The target was phospholipase A2 group IIE from Colubroidea.

Target sequence: DRTPHVLVFASANLIQFGRIIEHLTGKHAFIYNGYGCYCGWGGSRQPVDATDWCCQAHDCCYQALSLRHCKPKVEKYFYSLGKDTVTCGGETECRRQTCECDKAAALCFRRSVFQDRFICYPNLLCQGPTPPCQDSYPLRKRR

Starting minibinder: GLEQAVKDYKKFKLGIKNLFHKAFQKFERKLAEILANAGKMSPEEVKEKIEAIENEFEEEYARLEIRFKKESKPYLARIKKAMQ

Folding the sequences together gives this model.
């Protein structure tokens, strides 16, 4: 049996994550990149809103996997797209759990307000203390 | 002032984001072409071609990240100065 599924082409987590985001939110894959203080290229200070907290939680999800010796930025996983849902799969636990991090972030985005003023936010304007991953209430769990 | 420096940085960053988006769209179009021609190729040839376009996207993404980091410096310096 040769292919998991032909249309799950995940050589880098950006491709697979982007497709999950598009499916669950209806927004372009990279609209969140650069949002707020945590989405994309940065990760410090207080998240600016609920959407930004989704990214902080996603960063923490990847960090937890990295501590378990997974490589989430390069884990290729399988997933299937249903109506309003994503089902994760993968040959290893690391791959499946990376998919779960990405799925949780996309679902978080879907239920959170998107605010144009935080598009491409300059991280120098981020303020407040940096929450540690273990104190990331209310996003302590991946849900 | 600070408002204009932030506005200029956001415009620059949006321009870079659009380049990331175009790179992803190019990947998706090439993928569609490969799949449309899959019946003319062995499964191994299809896999190799898909891996090639994935590598192209990753290389282009890496170049855009380097460009973003380099070109953002003067914008960030303006914002930092305006915050003083």
């Amino acid at each position: 049996d040769r292919t998991p599924h032909v249309l799950v082409f995940a050589s880098a987590n950006l491709i697979q994550f982007g497709r999950i985001i598009e499916h669950l939110t209806g927004k372009h894959a990279f609209i969140y990149n650069g949002y707020g203080c945590y989405c994309g290229w940065g990760g410090s200070r207080q998240p600016v809103d609920a959407t930004d907290w989704c990214c902080q939680a996603h960063d923490c999800c990847y960090q937890a996997l990295s501590l378990r010796h997974c490589k989430p930025k390069v884990e290729k996983y399988f997933y299937s797209l249903g109506k309003d849902t994503v089902t994760c799969g993968g040959e290893t636990e690391c791959r499946r759990q990376t998919c779960e991090c990405d799925k949780a972030a996309a679902l978080c985005f879907r239920r959170s307000v998107f605010q144009d003023r935080f598009i491409c936010y300059p991280n120098l304007l981020c303020q407040g203390p940096t929450p540690p991953c273990q104190d990331s209430y209310p996003l302590r769990k991946r849900r | 002032g600070l408002e204009q420096a932030v506005k200029d940085y956001k415009k620059f960053k949006l321009g870079i984001k659009n380049l990331f988006h175009k790179a992803f769209q190019k990947f998706e179009r090439k993928l569609a072409e490969i799949l449309a021609n899959a019946g003319k190729m062995s499964p191994e040839e299809v896999k190799e071609k898909i891996e090639a376009i994935e590598n192209e996207f990753e290389e282009e993404y890496a170049r855009l990240e380097i460009r973003f980091k380099k070109e953002s410096k003067p914008y960030l310096a303006r914002i930092k100065k305006a915050m003083q």

All structures and effects on binding were computed from a model's assessment of the interface, not measured.

## Variant 1: positions 21 and 80

The first variant changed the binder's H to N at position 21 and K to L at position 80. The histidine had rested against target H28, and the lysine had grazed target L124. Predicted binding was essentially unchanged, leaving the starting design as the running best. The asparagine only brushed H28 while the leucine settled against L124, so a loss and a gain may have cancelled.

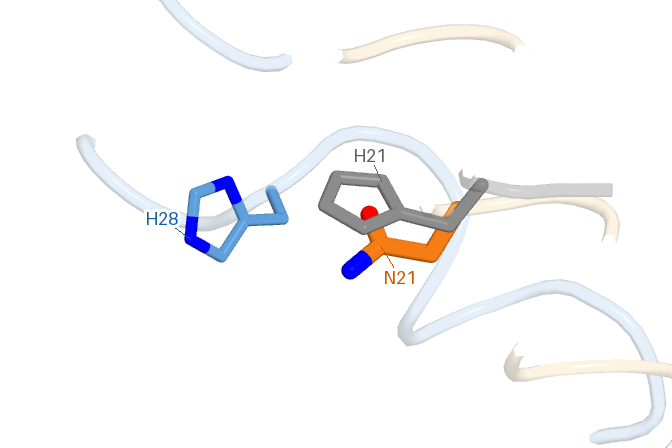
H to N at position 21 beside target H28, with the old side chain gray, the new one orange and target residues blue. These views use one predicted model apiece and draw its polar contacts as dashes; only those that persist from model to model count as bonds in the text.

## Variant 2: position 17

K to V at position 17 removed a lysine that hydrogen-bonded to the target backbone at F30, I31 and N33. The edit was predicted to improve binding and became part of the running best. Valine made only light contact, but binder F24 gained packing against target G18 and R19. Perhaps the lysine's hydrogen bonds had not repaid the cost of partly burying its charge.

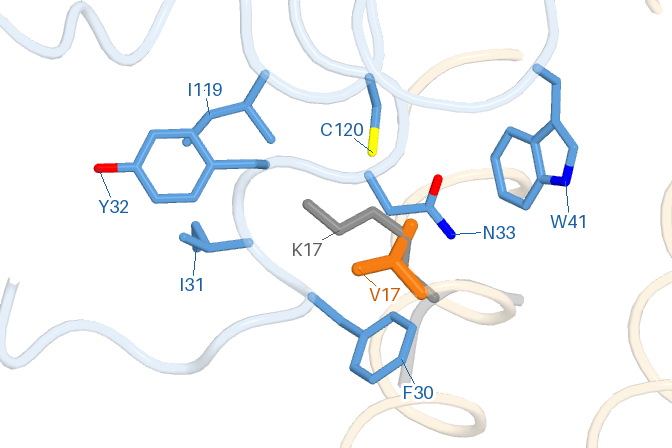
K to V at position 17, near target F30, I31, N33 and C120.

## Variant 3: positions 57 and 65

In the second helix, F to W at position 57 came with E to L at position 65. The phenylalanine had touched target I15 and F30; the glutamate had hydrogen-bonded to target W41. The pair was predicted to impair binding severely. Tryptophan met target S11 instead, and leucine found no steady partner. Poor ring fit, the lost hydrogen bond or both could be responsible.

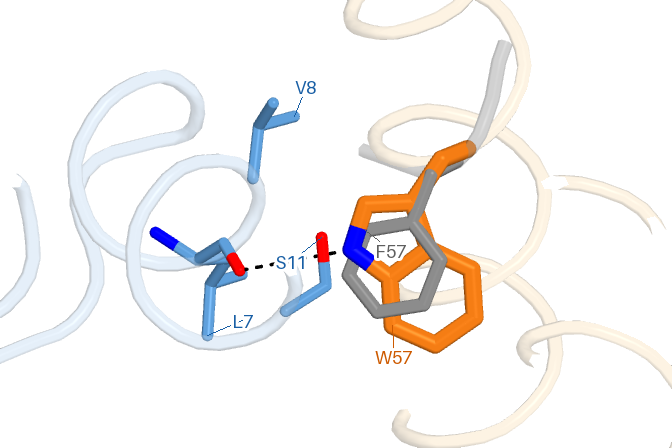
F to W at position 57 near target L7, V8 and S11, with the old binder overlaid on the new pose.

## Variant 4: positions 6 and 9

V to I at position 6 and Y to F at position 9 altered two residues lying against target P122, the valine also reaching L125. These edits were predicted to impair binding. Phenylalanine kept P122, but isoleucine held only L125, suggesting that this patch was sensitive to small changes in shape.

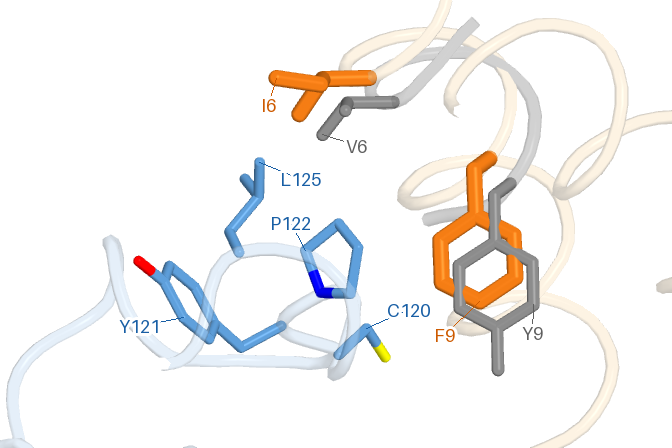
V to I at position 6 and Y to F at position 9, near target P122 and L125.

## Variant 5: position 21

H to K at position 21 replaced a ring that, in the running best, both touched and hydrogen-bonded to target H28. The predicted effect was impaired binding. Lysine kept the contact without the hydrogen bond. Since asparagine had seemed tolerable in variant 1, lysine's charge or flexibility may also have mattered.

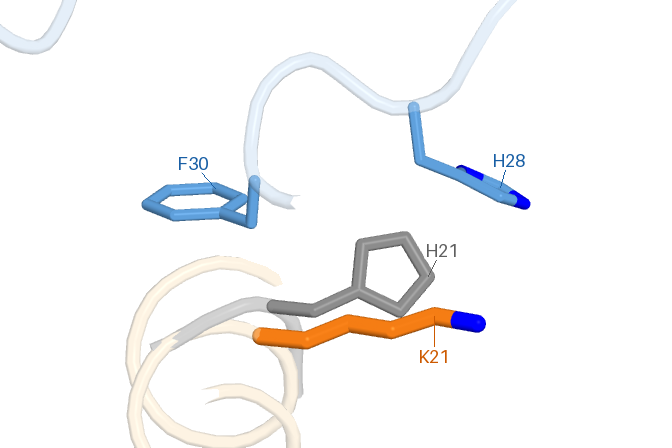
H to K at position 21, beside target H28 and F30.

## Variant 6: positions 57 and 58

Next came F to L at position 57, which faced target I15 and F30, and E to Q at position 58, which touched target S11. Together they were predicted to impair binding. Neither replacement kept a steady contact; leucine was probably too small to cover the ring's hydrophobic patch.

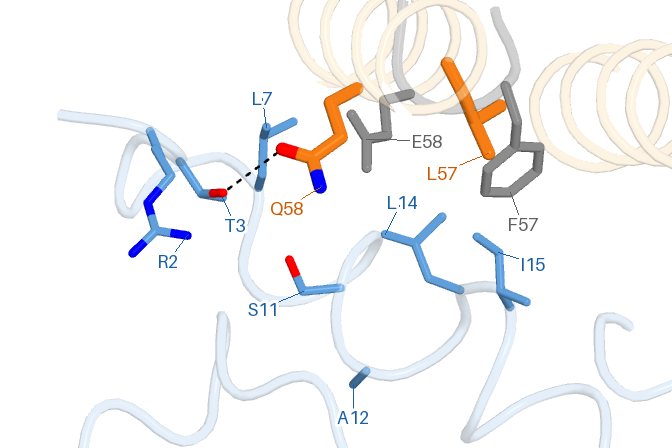
F to L at position 57 and E to Q at position 58, near target S11, L14 and I15.

## Variant 7: position 9

Y to L at position 9 removed the aromatic ring resting on target P122. This was predicted to impair binding. Leucine still reached the proline, but binder V6 lost target L125 and binder I79 lost target L124. Aromatic rings often stack well on proline, and tyrosine may have helped seat this end of the binder.

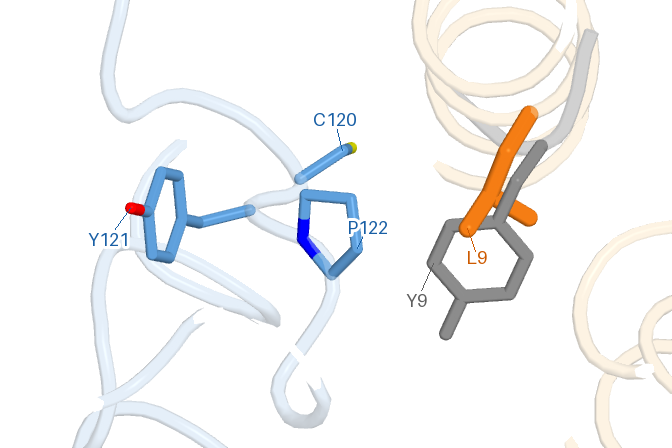
Y to L at position 9, beside target C120, Y121 and P122.

## Variant 8: position 20

F to D at position 20 put a charge where a ring had nestled against target F30 and W41. Binding was predicted to be impaired. Aspartate retained only F30, and binder F24 lost target G18, R19 and E22. A short acid likely paid for shedding water beside these aromatic rings while gaining little packing.

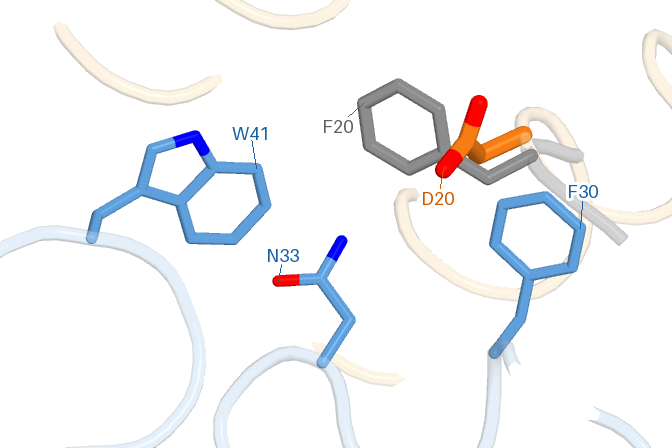
F to D at position 20, near target F30, N33 and W41.

## Variant 9: positions 31 and 58

This variant combined L to D at position 31 with E to L at position 58. The old residues had grazed target R19 and rested on target S11, respectively. Predicted to improve binding, it became the running best. Aspartate formed a salt bridge with R19, while the new leucine kept S11. Both charge pairing and a more hydrophobic contact could have helped, though neither edit was tried alone.

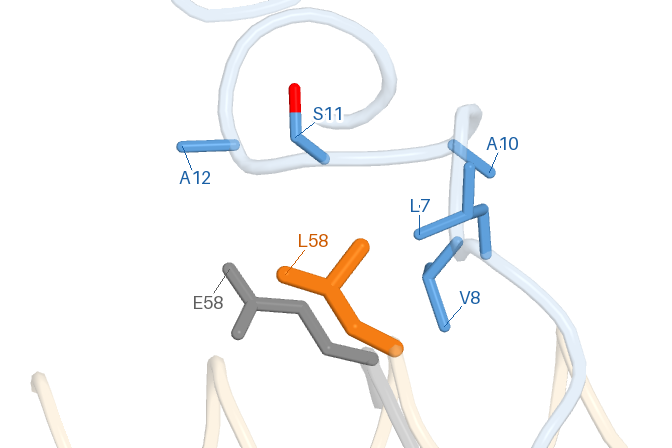
E to L at position 58, near target L7, S11 and A12.

## Variant 10: positions 79 and 83

I to D at position 79 and M to W at position 83 changed the binder's far end, which covered target P122, L124 and L125. The combination was predicted to impair binding. Aspartate kept only L124, tryptophan made glancing contacts, and the binder shifted, losing hydrogen bonds to target R117 and H28. Charge or bulk probably unsettled this hydrophobic patch.

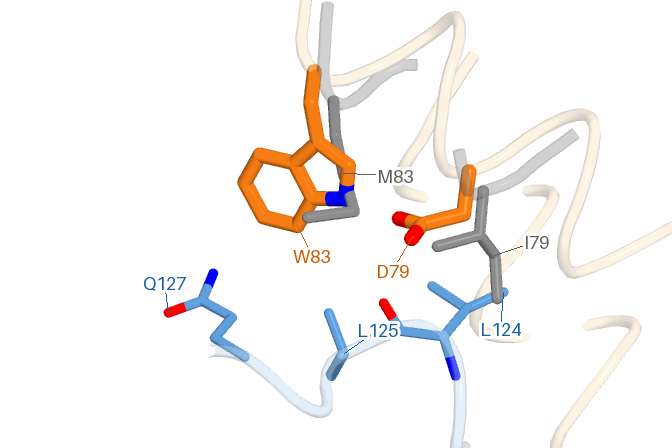
I to D at position 79 and M to W at position 83 near target L124, L125 and Q127, with the old binder overlaid on the new pose.

## Variant 11: positions 10 and 24

K to N at position 10 accompanied F to D at position 24. The lysine had hydrogen-bonded to the backbone of target R117, and the ring had spanned target I15, G18, E22 and F30. The edits were predicted to impair binding greatly. The binder could not be placed reliably, leaving its new contacts unknown. Trading broad packing for an acid near E22 was a plausible cause, though shortening residue 10 may have contributed.

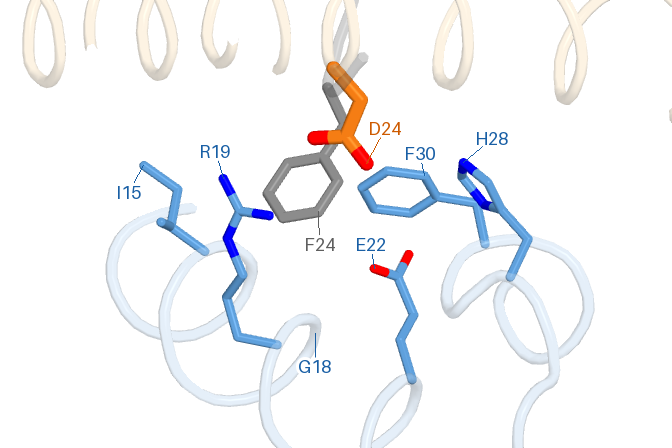
F to D at position 24, with target I15, G18, E22 and F30.

## Variant 12: positions 6 and 9

V to I at position 6 returned alongside Y to I at position 9, both old residues having touched target P122. This pairing was predicted to impair binding. Both isoleucines still reached P122, so the contacts offered no clear explanation, although every replacement of binder Y9 so far had accompanied a setback.

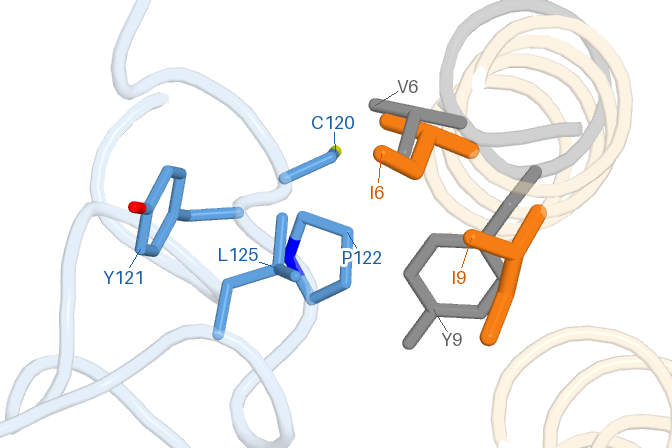
V to I at position 6 and Y to I at position 9, near target P122 and L125.

## Variant 13: positions 54 and 80

E to D at position 54 shortened an acid that touched target I15 and formed a salt bridge with target K76. K to D at position 80 reversed a charge skimming target L124. The variant was predicted to impair binding. Binder D54 hydrogen-bonded to the backbone of target S11 and A12 instead, apparently too short to reach K76, while binder D80 remained peripheral.

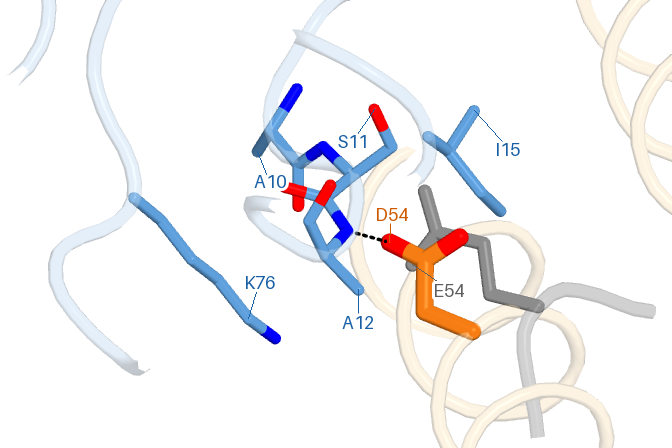
E to D at position 54, near target S11, A12, I15 and K76.

## Variant 14: positions 14 and 17

L to I at position 14 and V to F at position 17 replaced residues touching target C120 and F30, respectively. A large impairment of binding was predicted. Isoleucine kept C120, and phenylalanine reached target N33, G34, W41 and C120. Despite those added contacts, the ring may have crowded the interface, or isoleucine may have suited the helix less well.

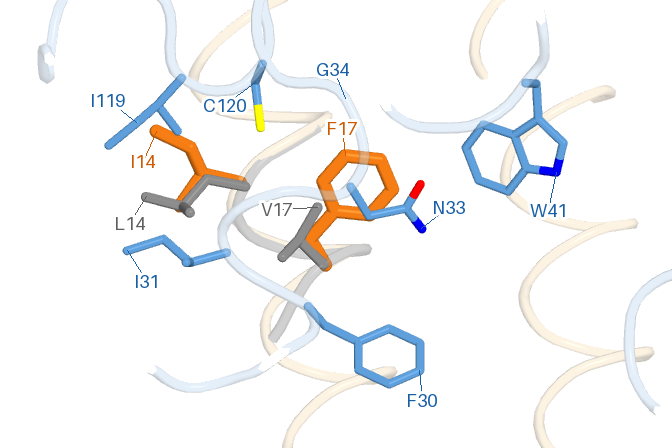
L to I at position 14 and V to F at position 17, near target F30, N33, W41 and C120.

## Variant 15: positions 22 and 66

K to R at position 22 and I to K at position 66 changed residues without lasting target contacts. Binding was predicted to stay about the same, and neither edit was kept. The replacements also found no steady partners, which probably explains the indifference.

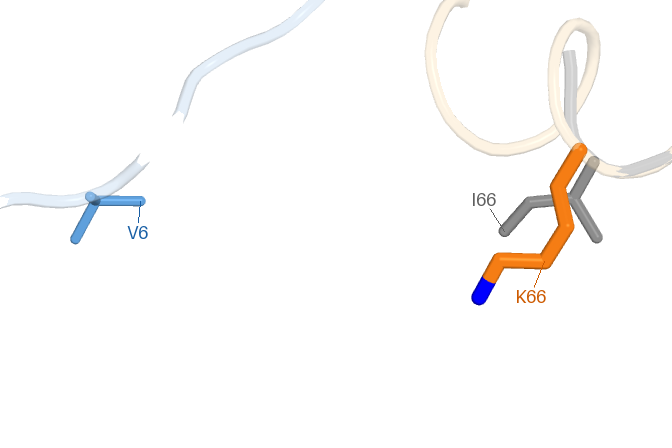
I to K at position 66, with target V6.

## Variant 16: positions 20 and 28

F to W at position 20 enlarged the ring against target F30 and W41, while E to L at position 28 removed a salt bridge to target R19. The pair was predicted to improve binding and joined the running best. Tryptophan lay against target F30 and N33, and leucine against R19. The broader ring may have fitted better, and binder D31 may have made a second acid near R19 unnecessary.

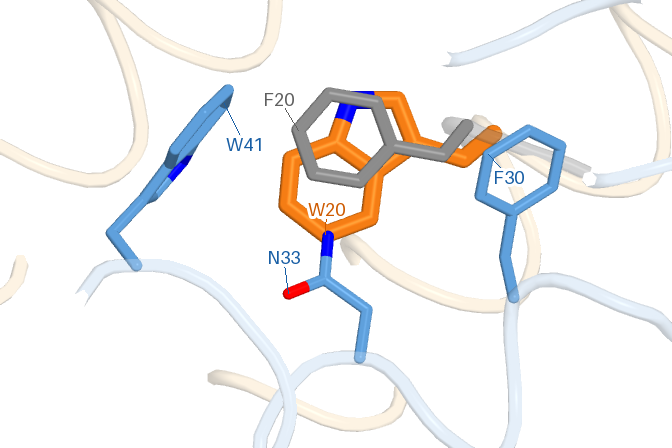
F to W at position 20, beside target F30, N33 and W41.

## Variant 17: positions 14 and 17

L to F at position 14 was paired with V to P at position 17. The leucine had touched target C120, and the valine target F30 and I31. These edits were predicted to impair binding sharply. Phenylalanine moved to target I119 and proline to C120, while binder V6 lost target P122. Proline, unable to donate a backbone hydrogen bond, may have distorted the first helix, though its effect was not isolated.

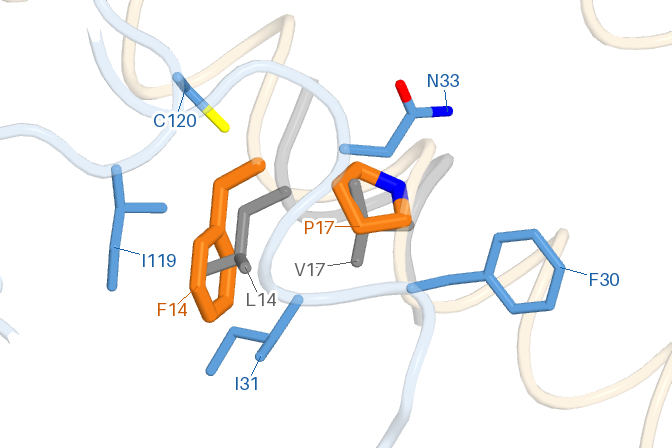
L to F at position 14 and V to P at position 17, near target F30, I31, I119 and C120.

## Variant 18: positions 13 and 69

K to M at position 13 and K to F at position 69 replaced two lysines, the first against target C120 and the second without a steady partner. The variant was predicted to improve binding and became the running best. Methionine kept C120 without carrying a charge, and phenylalanine added contact with target W41. Either hydrophobic match could explain the gain.

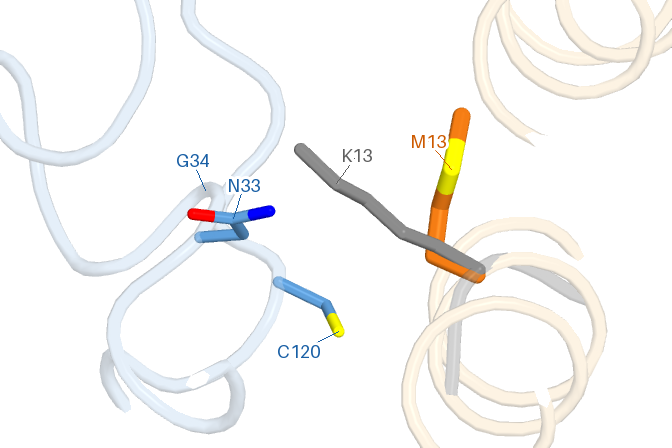
K to M at position 13, near target N33, G34 and C120.

## What the predictions favored

Variant 18 was best overall, also carrying the edits of variants 2, 9 and 16. Its interface was modelled confidently, and its predicted binding was far better than the starting design's.

Final sequence: GLEQAVKDYKKFMLGIVNLWHKAFQKFLRKDAEILANAGKMSPEEVKEKIEAIENEFLEEYARLEIRFFKESKPYLARIKKAMQ

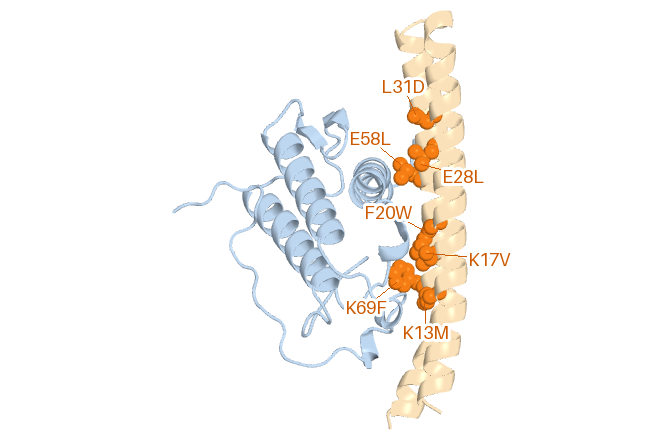
The final complex, with the target pale blue, the binder pale orange and side chains that differ from the start as orange spheres.

The predictions favored a largely hydrophobic binder face. Aromatic residues at positions 20, 24, 57 and 69 covered target I15, F30 and W41, supported by a compact valine at 17, methionine at 13 and leucines at 14, 28 and 58. Binder V6, Y9, I79 and M83 covered the target patch from P122 to L125. Polar residues had specific partners: binder D31 and E54 paired with target R19 and K76, while binder H21 and K10 hydrogen-bonded to target H28 and the R117 backbone.

The clearest things to avoid were leucine at binder position 9, lysine at 17 or 21, and aspartate at 20. Paired edits also argued, less directly, against acids at 24 or 79, phenylalanine or proline at 17, a shorter acid at 54, and resizing the phenylalanine at 57.